# Editing a nanobody against a Bacillus DUF488 protein

The target was a DUF488 domain-containing protein from the Bacillus cereus group, possibly one domain of a longer chain. Its site consisted mostly of loops, flanked by helices, and mixed basic side chains with hydrophobic ones.

Target sequence: MNGTLYCVCISRIKDLPDIDLKFFAVRVKKFLPDGWEYIDSLAPSKRLFSDTQNFKKEGSWNEESFQKFYKPRFRDEITNNHQAKADLKRMVLELRSGKDVAFACYCGNHQICHRGIIGEIFENVGFQVIYI

The binder was a 124-residue nanobody, numbered sequentially along its chain rather than by an antibody scheme.

Starting sequence: QVQLQESGGGLVQAGGSLKLSCTASGLTLEYINVGWFRQIARKKREFVASILAGDGKTNYLDSVKGRFIISRDDAKNTLYLQMNSLKPEDTAVYYCAADEDESEDTAEEFYNYWGQGTQVTVSS

Folding the sequences together gives this model.
């Protein structure tokens, strides 16, 4: 039996079960809760993050711009990043051993955020994913 | 669900003090940017003060700097605004707000959650 992937907003981690492998995947680490591992390999690049801020300032950050602009670029960044592939593999191995995994970012809406993309990747290969 | 609830507003004479509180459920305030905005009738909400997740760096509107103090009690999951040397122009509805984005911007467009507001009235 595979474990469950929890894709969570970092401000809401009190609702998580006990989990050994917990990744905090953000561009800028402002803090690190106890028991979490910081990784930047599965966070958007500085450039992708900056471009996203421009969309928000223009009032055009929404599901459409996320799907058309952000999602393809983020997937390309992951594909071209050796460390990202290694960290994804760590998550797969943990889940296949029957242990849960947590993956967190700052953003509260997974539908327009990279944690939603990571969650989708794992759903597409048959893992259960819970969004918090 | 996420809820923010302000309290502590009221009527105060010019030169007086008030302390506003904001309690949160569904969010851990230590891990999110939080702040105070105020609205004078029919105007756009004005940034007042913020405190950043983690290190607690604070930002203030120039006109309140030195008079207002924002703070956060992580054990009580509560945000405060100590307002000293109050002036009639501080009269407004004060809102607690939380920003789940990675932005450090003070613009209201970046704040995702809002309280219902508490009235502060400063009489001359």
């Amino acid at each position: 039996m595979n474990g469950t992937l929890y894709c969570v907003c970092i401000s809401r981690i009190k609702d998580l079960p006990d989990i050994d492998l917990k990744f905090f995947a953000v561009r800028v680490k402002k803090f690190l809760p106890d028991g979490w591992e910081y990784i930047d390999s599965l966070a958007p690049s500085k450039r992708l993050f900056s471009d996203t801020q421009n969309f928000k300032k223009e009032g055009s950050w929404n599901e459409e711009s996320f799907q058309k602009f952000y999602k393809p670029r983020f997937r390309d960044e992951i594909t071209n990043n050796h460390q990202a592939k290694a960290d994804l593999k760590r998550m797969v191995l943990e889940l296949r051993s029957g242990k849960d995994v947590a993956f967190a970012c700052y953003c509260g809406n997974h539908q327009i955020c990279h944690r939603g993309i990571i969650g989708e990747i794992f759903e597409n290969v048959g893992f259960q994913v819970i969004y918090i | 669900q996420v809820q923010l609830q302000e309290s502590g507003g009221g009527l105060v004479q010019a030169g007086g003090s008030l302390k506003l509180s904001c309690t949160a459920s569904g969010l851990t305030l230590e891990y999110i940017n939080v702040g105070w905005f105020r609205q004078i009738a029919r105007k756009k909400r004005e940034f007042v003060a913020s405190i950043l997740a983690g290190d607690g760096k604070t930002n203030y509107l120039d006109s309140v700097k030195g008079r207002f103090i924002i703070s956060r009690d992580d054990a009580k999951n509560t945000l405060y605004l100590q307002m000293n040397s109050l002036k009639p122009e501080d009269t407004a509805v004060y809102y607690c707000a939380a920003d789940e984005d990675e932005s450090e911007d003070t613009a209201e467009e970046f704040y995702n959650y809002w309280g219902q507001g508490t009235q502060v009235t400063v009489s001359s």

All structures and binding outcomes here were computer predictions, not measurements. Each step was made on, and compared with, the best design so far, called the current lead.

Initially, the binder's CDR1 and CDR2 lay along target residues I10 to I13, F31 and P33. Its acidic CDR3 formed salt bridges to target R12, K30 and K56.

## Step 1: I to S at position 32, F to N at 110

Predicted binding was unchanged. In CDR1, the smaller serine only grazed target S11, where isoleucine had packed. In CDR3, asparagine gave up phenylalanine's contacts with target K56 and K57. Binder E100 gained contacts with target C9 and S11, which may have compensated. The starting design remained the current lead.

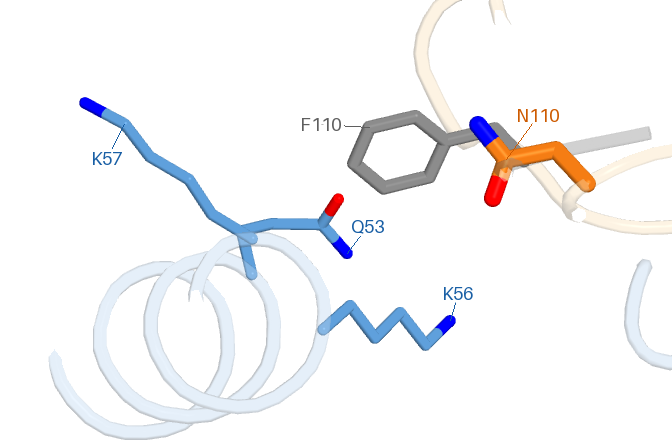
F to N at 110 near target Q53, K56 and K57, with the old side chain gray, the new one orange and target residues blue. Each close-up shows one of several predicted models, with close polar atoms joined by dashes; the discussion ignores those that don't recur across predictions.

## Step 2: E to Q at position 109

This edit improved predicted binding and was carried forward. The CDR3 glutamate had made no lasting contact, while glutamine brushed target K56 and K57. Binder E104 lost its salt bridge to target K30. These contacts did not explain the gain, especially as removing an acid near lysines would not usually help.

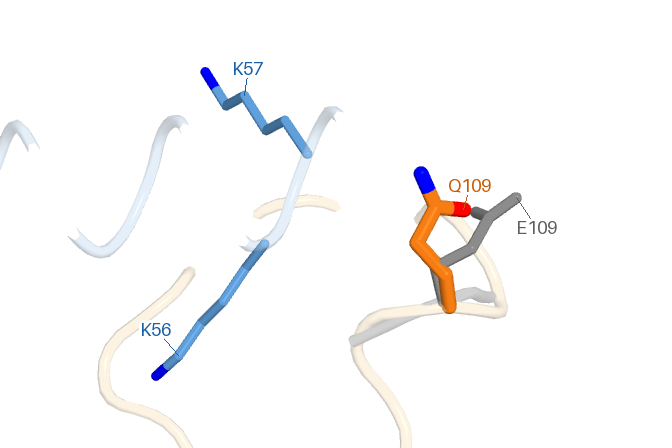
E to Q at 109 beside target K56 and K57.

## Step 3: D to E at position 101, E to F at 102, S to T at 103, F to Y at 110

Together, these CDR3 edits left predicted binding about level and were dropped. Binder E101 kept the salt bridge to target K56. At 102, phenylalanine lay against target K30, F31 and Y106, but the backbone hydrogen bond to K30 and the F49 contact disappeared. Binder T103 and Y110 contributed little contact, while E104 regained its salt bridge, so gains and losses may have cancelled.

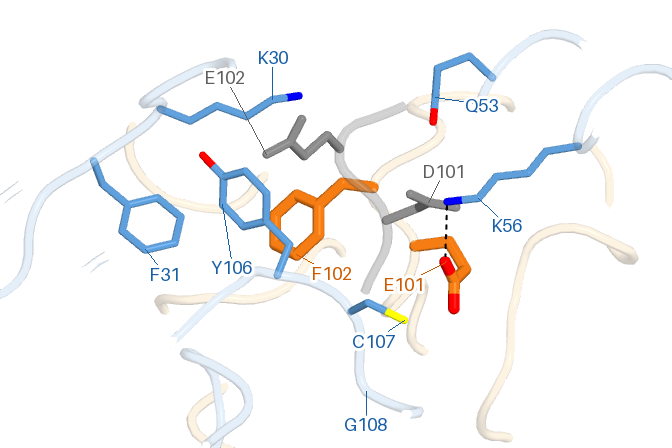
E to F at 102 and D to E at 101, with target K30, F31, K56 and Y106.

## Step 4: G to R at position 26, Y to L at 31

The pair was computed to be unfavorable and was discarded. Arginine added a salt bridge from CDR1 to target D15. However, tyrosine had covered target I10, S11, I13, F31 and P33, and leucine no longer reached I10 or P33. This largely hydrophobic patch probably suited a broad ring better, though neither edit was tested alone.

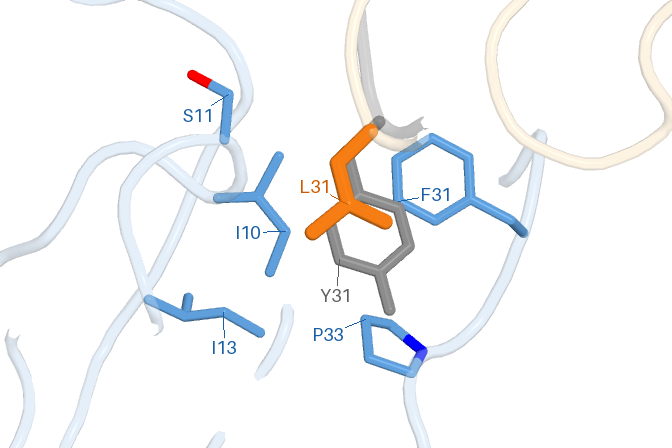
Y to L at 31 among target I10, S11, I13, F31 and P33.

## Step 5: G to V at position 54, F to E at 110

Predicted binding fell sharply, and the edits were rejected. The complex could not be placed reliably, leaving no new contacts to interpret. The CDR2 glycine had sat close to target K30 and F31, where branched valine might have crowded the loop. Glutamate also removed the ring resting on target K56 and K57.

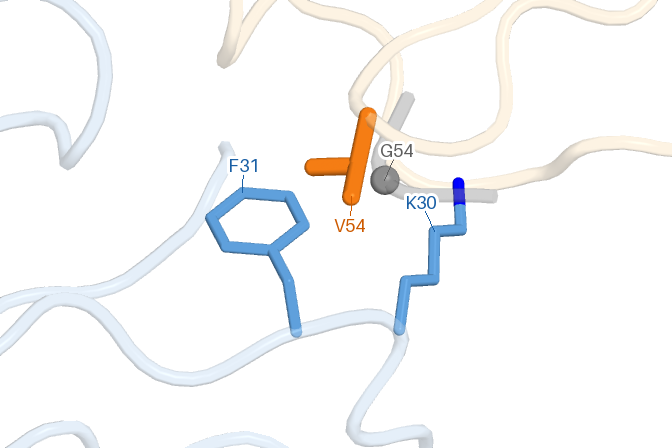
G to V at 54 near target K30 and F31.

## Step 6: G to A at position 26, T to E at 28, Y to V at 31, N to E at 33

This CDR1 set was computed to be strongly unfavorable and was not kept. Again, no dependable pose emerged. In the current lead, binder T28 hydrogen-bonded to the backbone of target S11 and binder Y31 covered the hydrophobic patch. Disturbing both might have unseated the loop, but the cause remained unresolved.

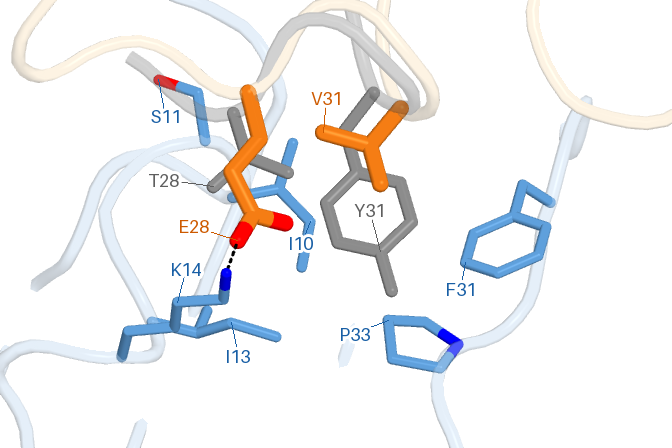
Y to V at 31 and T to E at 28, with target I10, S11, I13, K14, F31 and P33.

## Step 7: D to S at position 99, E to D at 100

Predicted binding improved, making this the current lead. Neither residue at CDR3 position 99 held a steady contact. At 100, aspartate kept the contact with target C107 and the hydrogen bond to the G108 backbone, but lost the salt bridge to R12. The shorter acid may have fitted better, or shedding an unpaired charge at 99 may have helped.

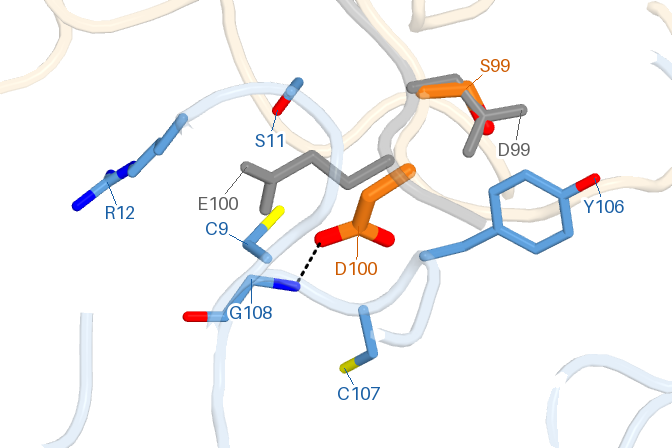
E to D at 100 and D to S at 99, near target R12, C107 and G108.

## Step 8: T to R at position 28, G to R at 54

Predicted binding was greatly reduced, so both edits were dropped. Binder R28 kept the main-chain hydrogen bond to target S11, lost threonine's additional bond, and pressed against target K14. Binder R54 lay against target K30. Each new positive charge thus met a lysine, making repulsion a plausible cause.

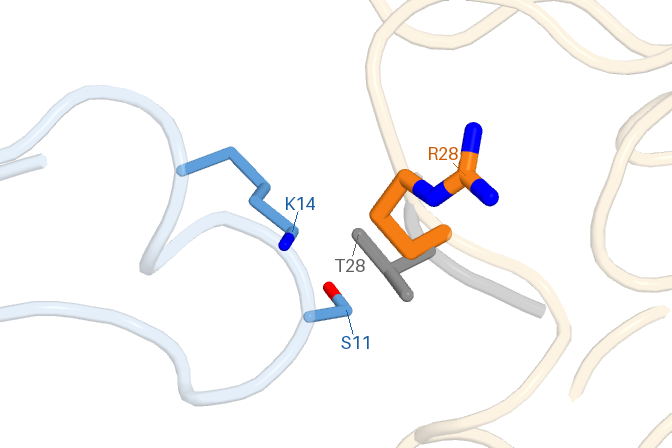
T to R at 28 beside target S11 and K14.

## Step 9: G to W at position 26, L to Y at 27, I to L at 32, E to D at 104

The combination was computed to be favorable and became the current lead. Positions 26 and 27 had only skimmed the target. Now binder W26 rested on target R12 and made a backbone hydrogen bond to it, while Y27 lay against target S11 and R12. Binder L32 and D104 preserved contacts with target S11 and K30, respectively.

CDR3 also engaged further: binder D101 gained a backbone hydrogen bond to target K30, E102 met target R27, and S103 hydrogen-bonded to target Q53. No single edit could be credited.

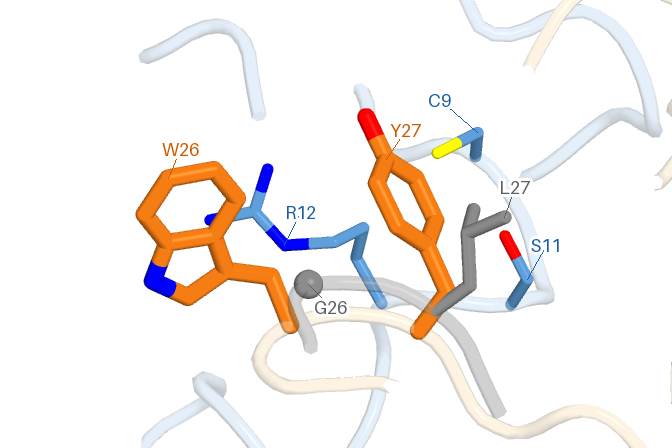
G to W at 26 and L to Y at 27, with target C9, S11 and R12.

## Step 10: Y to N at position 27, T to L at 28, G to D at 54, D to E at 105

These edits greatly reduced predicted binding and were discarded. Binder N27 met target K14 instead of S11 and R12, and L28 lost the main-chain bond to S11. Neighboring CDR1 contacts with target S11, R12 and P33 also vanished, suggesting the loop had slipped despite a new salt bridge from binder E30 to K14. Binder D54 touched target K30, while 105 stayed peripheral.

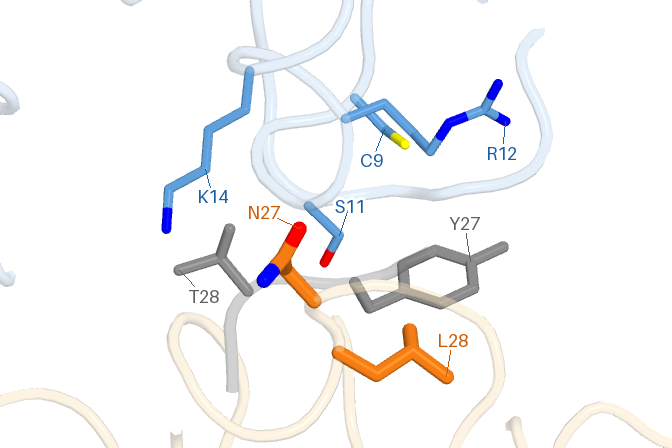
Y to N at 27 and T to L at 28, near target S11, R12 and K14.

## Step 11: A to E at position 53

Predicted binding dropped steeply, and alanine was retained. This CDR2 residue had rested against target F31. Glutamate kept that contact and added a salt bridge to target K30. Partly burying a larger, charged group beside an aromatic ring probably cost more than the pairing returned.

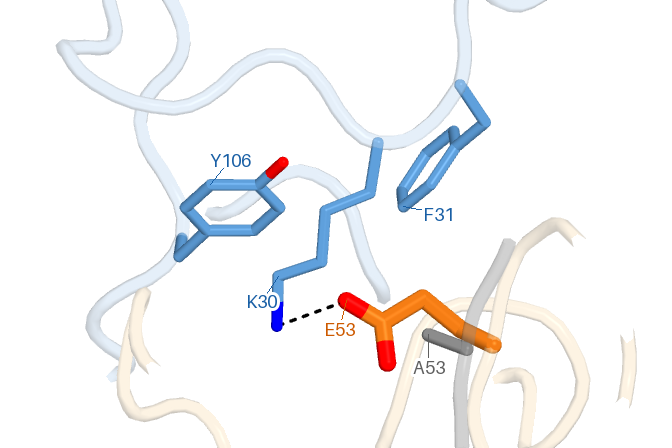
A to E at 53 with target K30, F31 and Y106.

## Step 12: D to N at position 101

The edit left predicted binding unchanged and was not adopted. Asparagine preserved the hydrogen bonds to target K30 and Q53 and replaced the K56 salt bridge with a hydrogen bond. Binder N33 also gained a bond to K30. Polar contact at 101 apparently mattered more than charge.

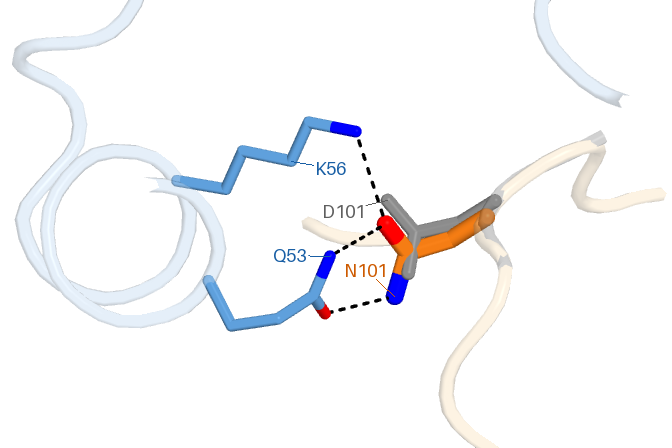
D to N at 101 beside target Q53 and K56.

## Step 13: W to G at position 26, Y to L at 27

Restoring these starting residues made no clear difference to predicted binding, so the current lead stood. The rings' contacts faded, but glycine retained the backbone bond to target R12, and binder T28 engaged target S11 more closely. The rings therefore looked dispensable, hinting that step 9 owed its gain to position 32, 104 or both.

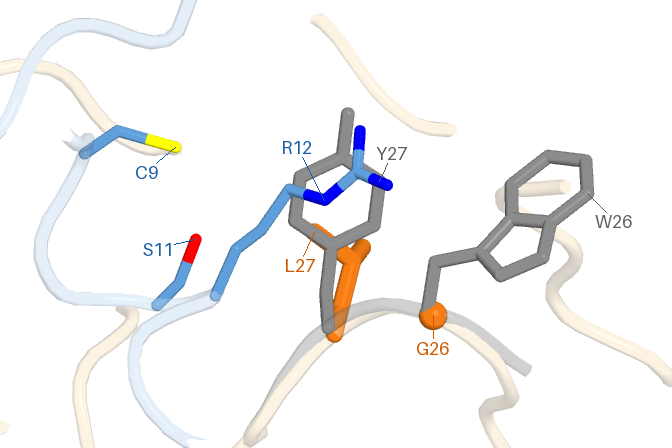
W to G at 26 and Y to L at 27, with target C9, S11 and R12.

## Step 14: E to Y at position 102, Y to N at 113

Predicted binding was reduced, and neither edit was kept. Binder E102 had hydrogen-bonded to the backbone of target R27 and V28, made a backbone bond to K30, and touched F49 and Y106. Tyrosine lay against target V28, K30 and Y106 without those bonds, and binder positions 26, 101 and 103 lost bonds too. Position 113 lost only a marginal contact with target G108, so 102 seemed the likelier cause.

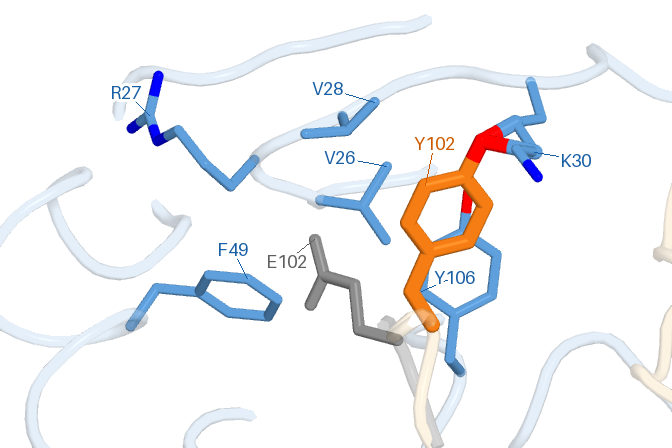
E to Y at 102 among target R27, V28, K30, F49 and Y106.

## Step 15: Y to F at position 31, N to H at 33, E to H at 102, S to D at 103

The set was computed to be highly unfavorable and was rejected. The binder's new phenylalanine covered the same patch as tyrosine, and H33 remained marginal. In CDR3, H102 lost the bonds to the target R27 and V28 backbone, and D103 lost the bond to target Q53. Binder D101 and D104 lost polar contacts as well, pointing to a disrupted CDR3 network.

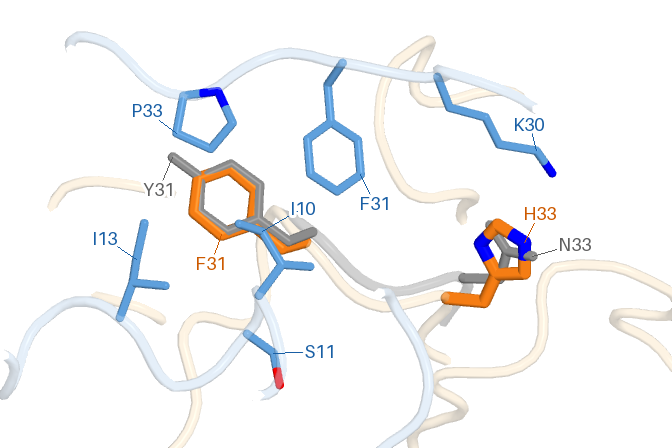
Y to F at 31 and N to H at 33, near target I10, I13, K30, F31 and P33.

## Step 16: T to S at position 28, D to S at 101

This pair reduced predicted binding and was dropped. Binder S28 kept its main-chain bond to target S11. Binder S101 still bonded to target K30 and Q53 but no longer reached K56, and E102 lost its backbone bond to K30. Serine may have been too short at 101, and new contacts with target K30 and K57 did not make up the loss.

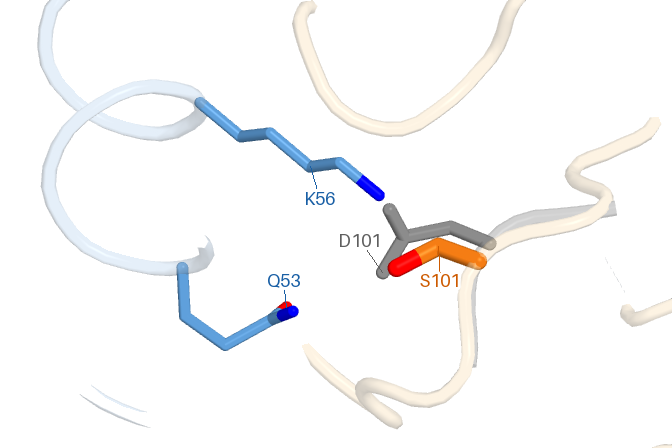
D to S at 101 beside target Q53 and K56.

## Step 17: A to D at position 53

Aspartate was computed to be unfavorable and was not kept. Like glutamate, it touched target K30 and F31 and formed a salt bridge to K30. The penalty was smaller, consistent with less crowding but a similar cost for placing charge beside F31.

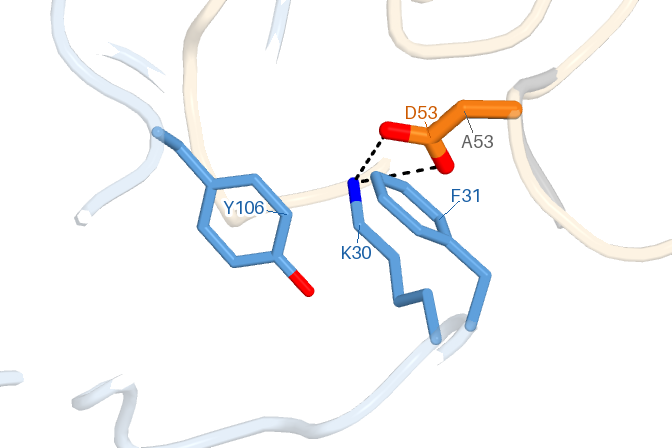
A to D at 53 with target K30, F31 and Y106.

## The overall best design

The step 9 design finished best, carrying the edits from steps 2, 7 and 9. Its predicted binding was greatly improved over the start, with moderate confidence in the modelled interface.

Final sequence: QVQLQESGGGLVQAGGSLKLSCTASWYTLEYLNVGWFRQIARKKREFVASILAGDGKTNYLDSVKGRFIISRDDAKNTLYLQMNSLKPEDTAVYYCAASDDESDDTAEQFYNYWGQGTQVTVSS

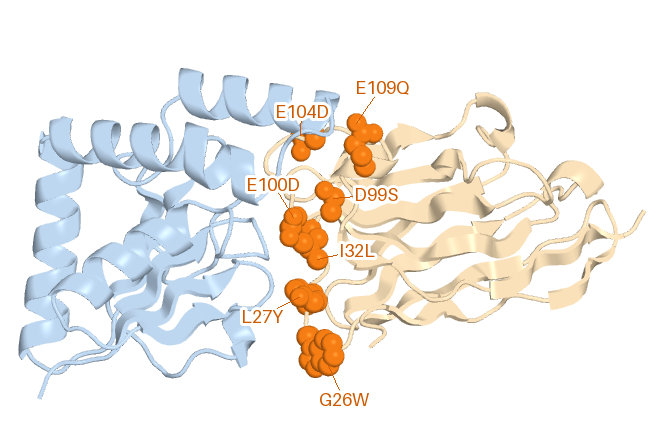
The final complex, with the target pale blue, the binder pale orange and side chains differing from the start as orange spheres.

## What the predictions favored

In CDR1, the predictions favored threonine at 28, its main chain bonded to target S11, and an aromatic ring at 31 over target I10, I13, F31 and P33. Rings at 26 and 27 were optional. In CDR2, they favored small, uncharged residues: alanine at 53 and, less certainly, glycine at 54, whose replacements always accompanied other edits.

In CDR3, they favored a polar network: aspartate at 100 by target G108, aspartate or asparagine at 101 reaching target Q53 and K56, and glutamate at 102 bonding to the target R27 and V28 backbone. Binder S103 and D104 completed it at target Q53 and K30. Glutamine was preferred to glutamate at 109, where it ultimately bonded to the target K57 backbone.

The predictions argued against acids at 53, arginines facing the target's lysines, and rings at 102 once its hydrogen-bond network had formed. An extra salt bridge alone was a poor guide to predicted binding.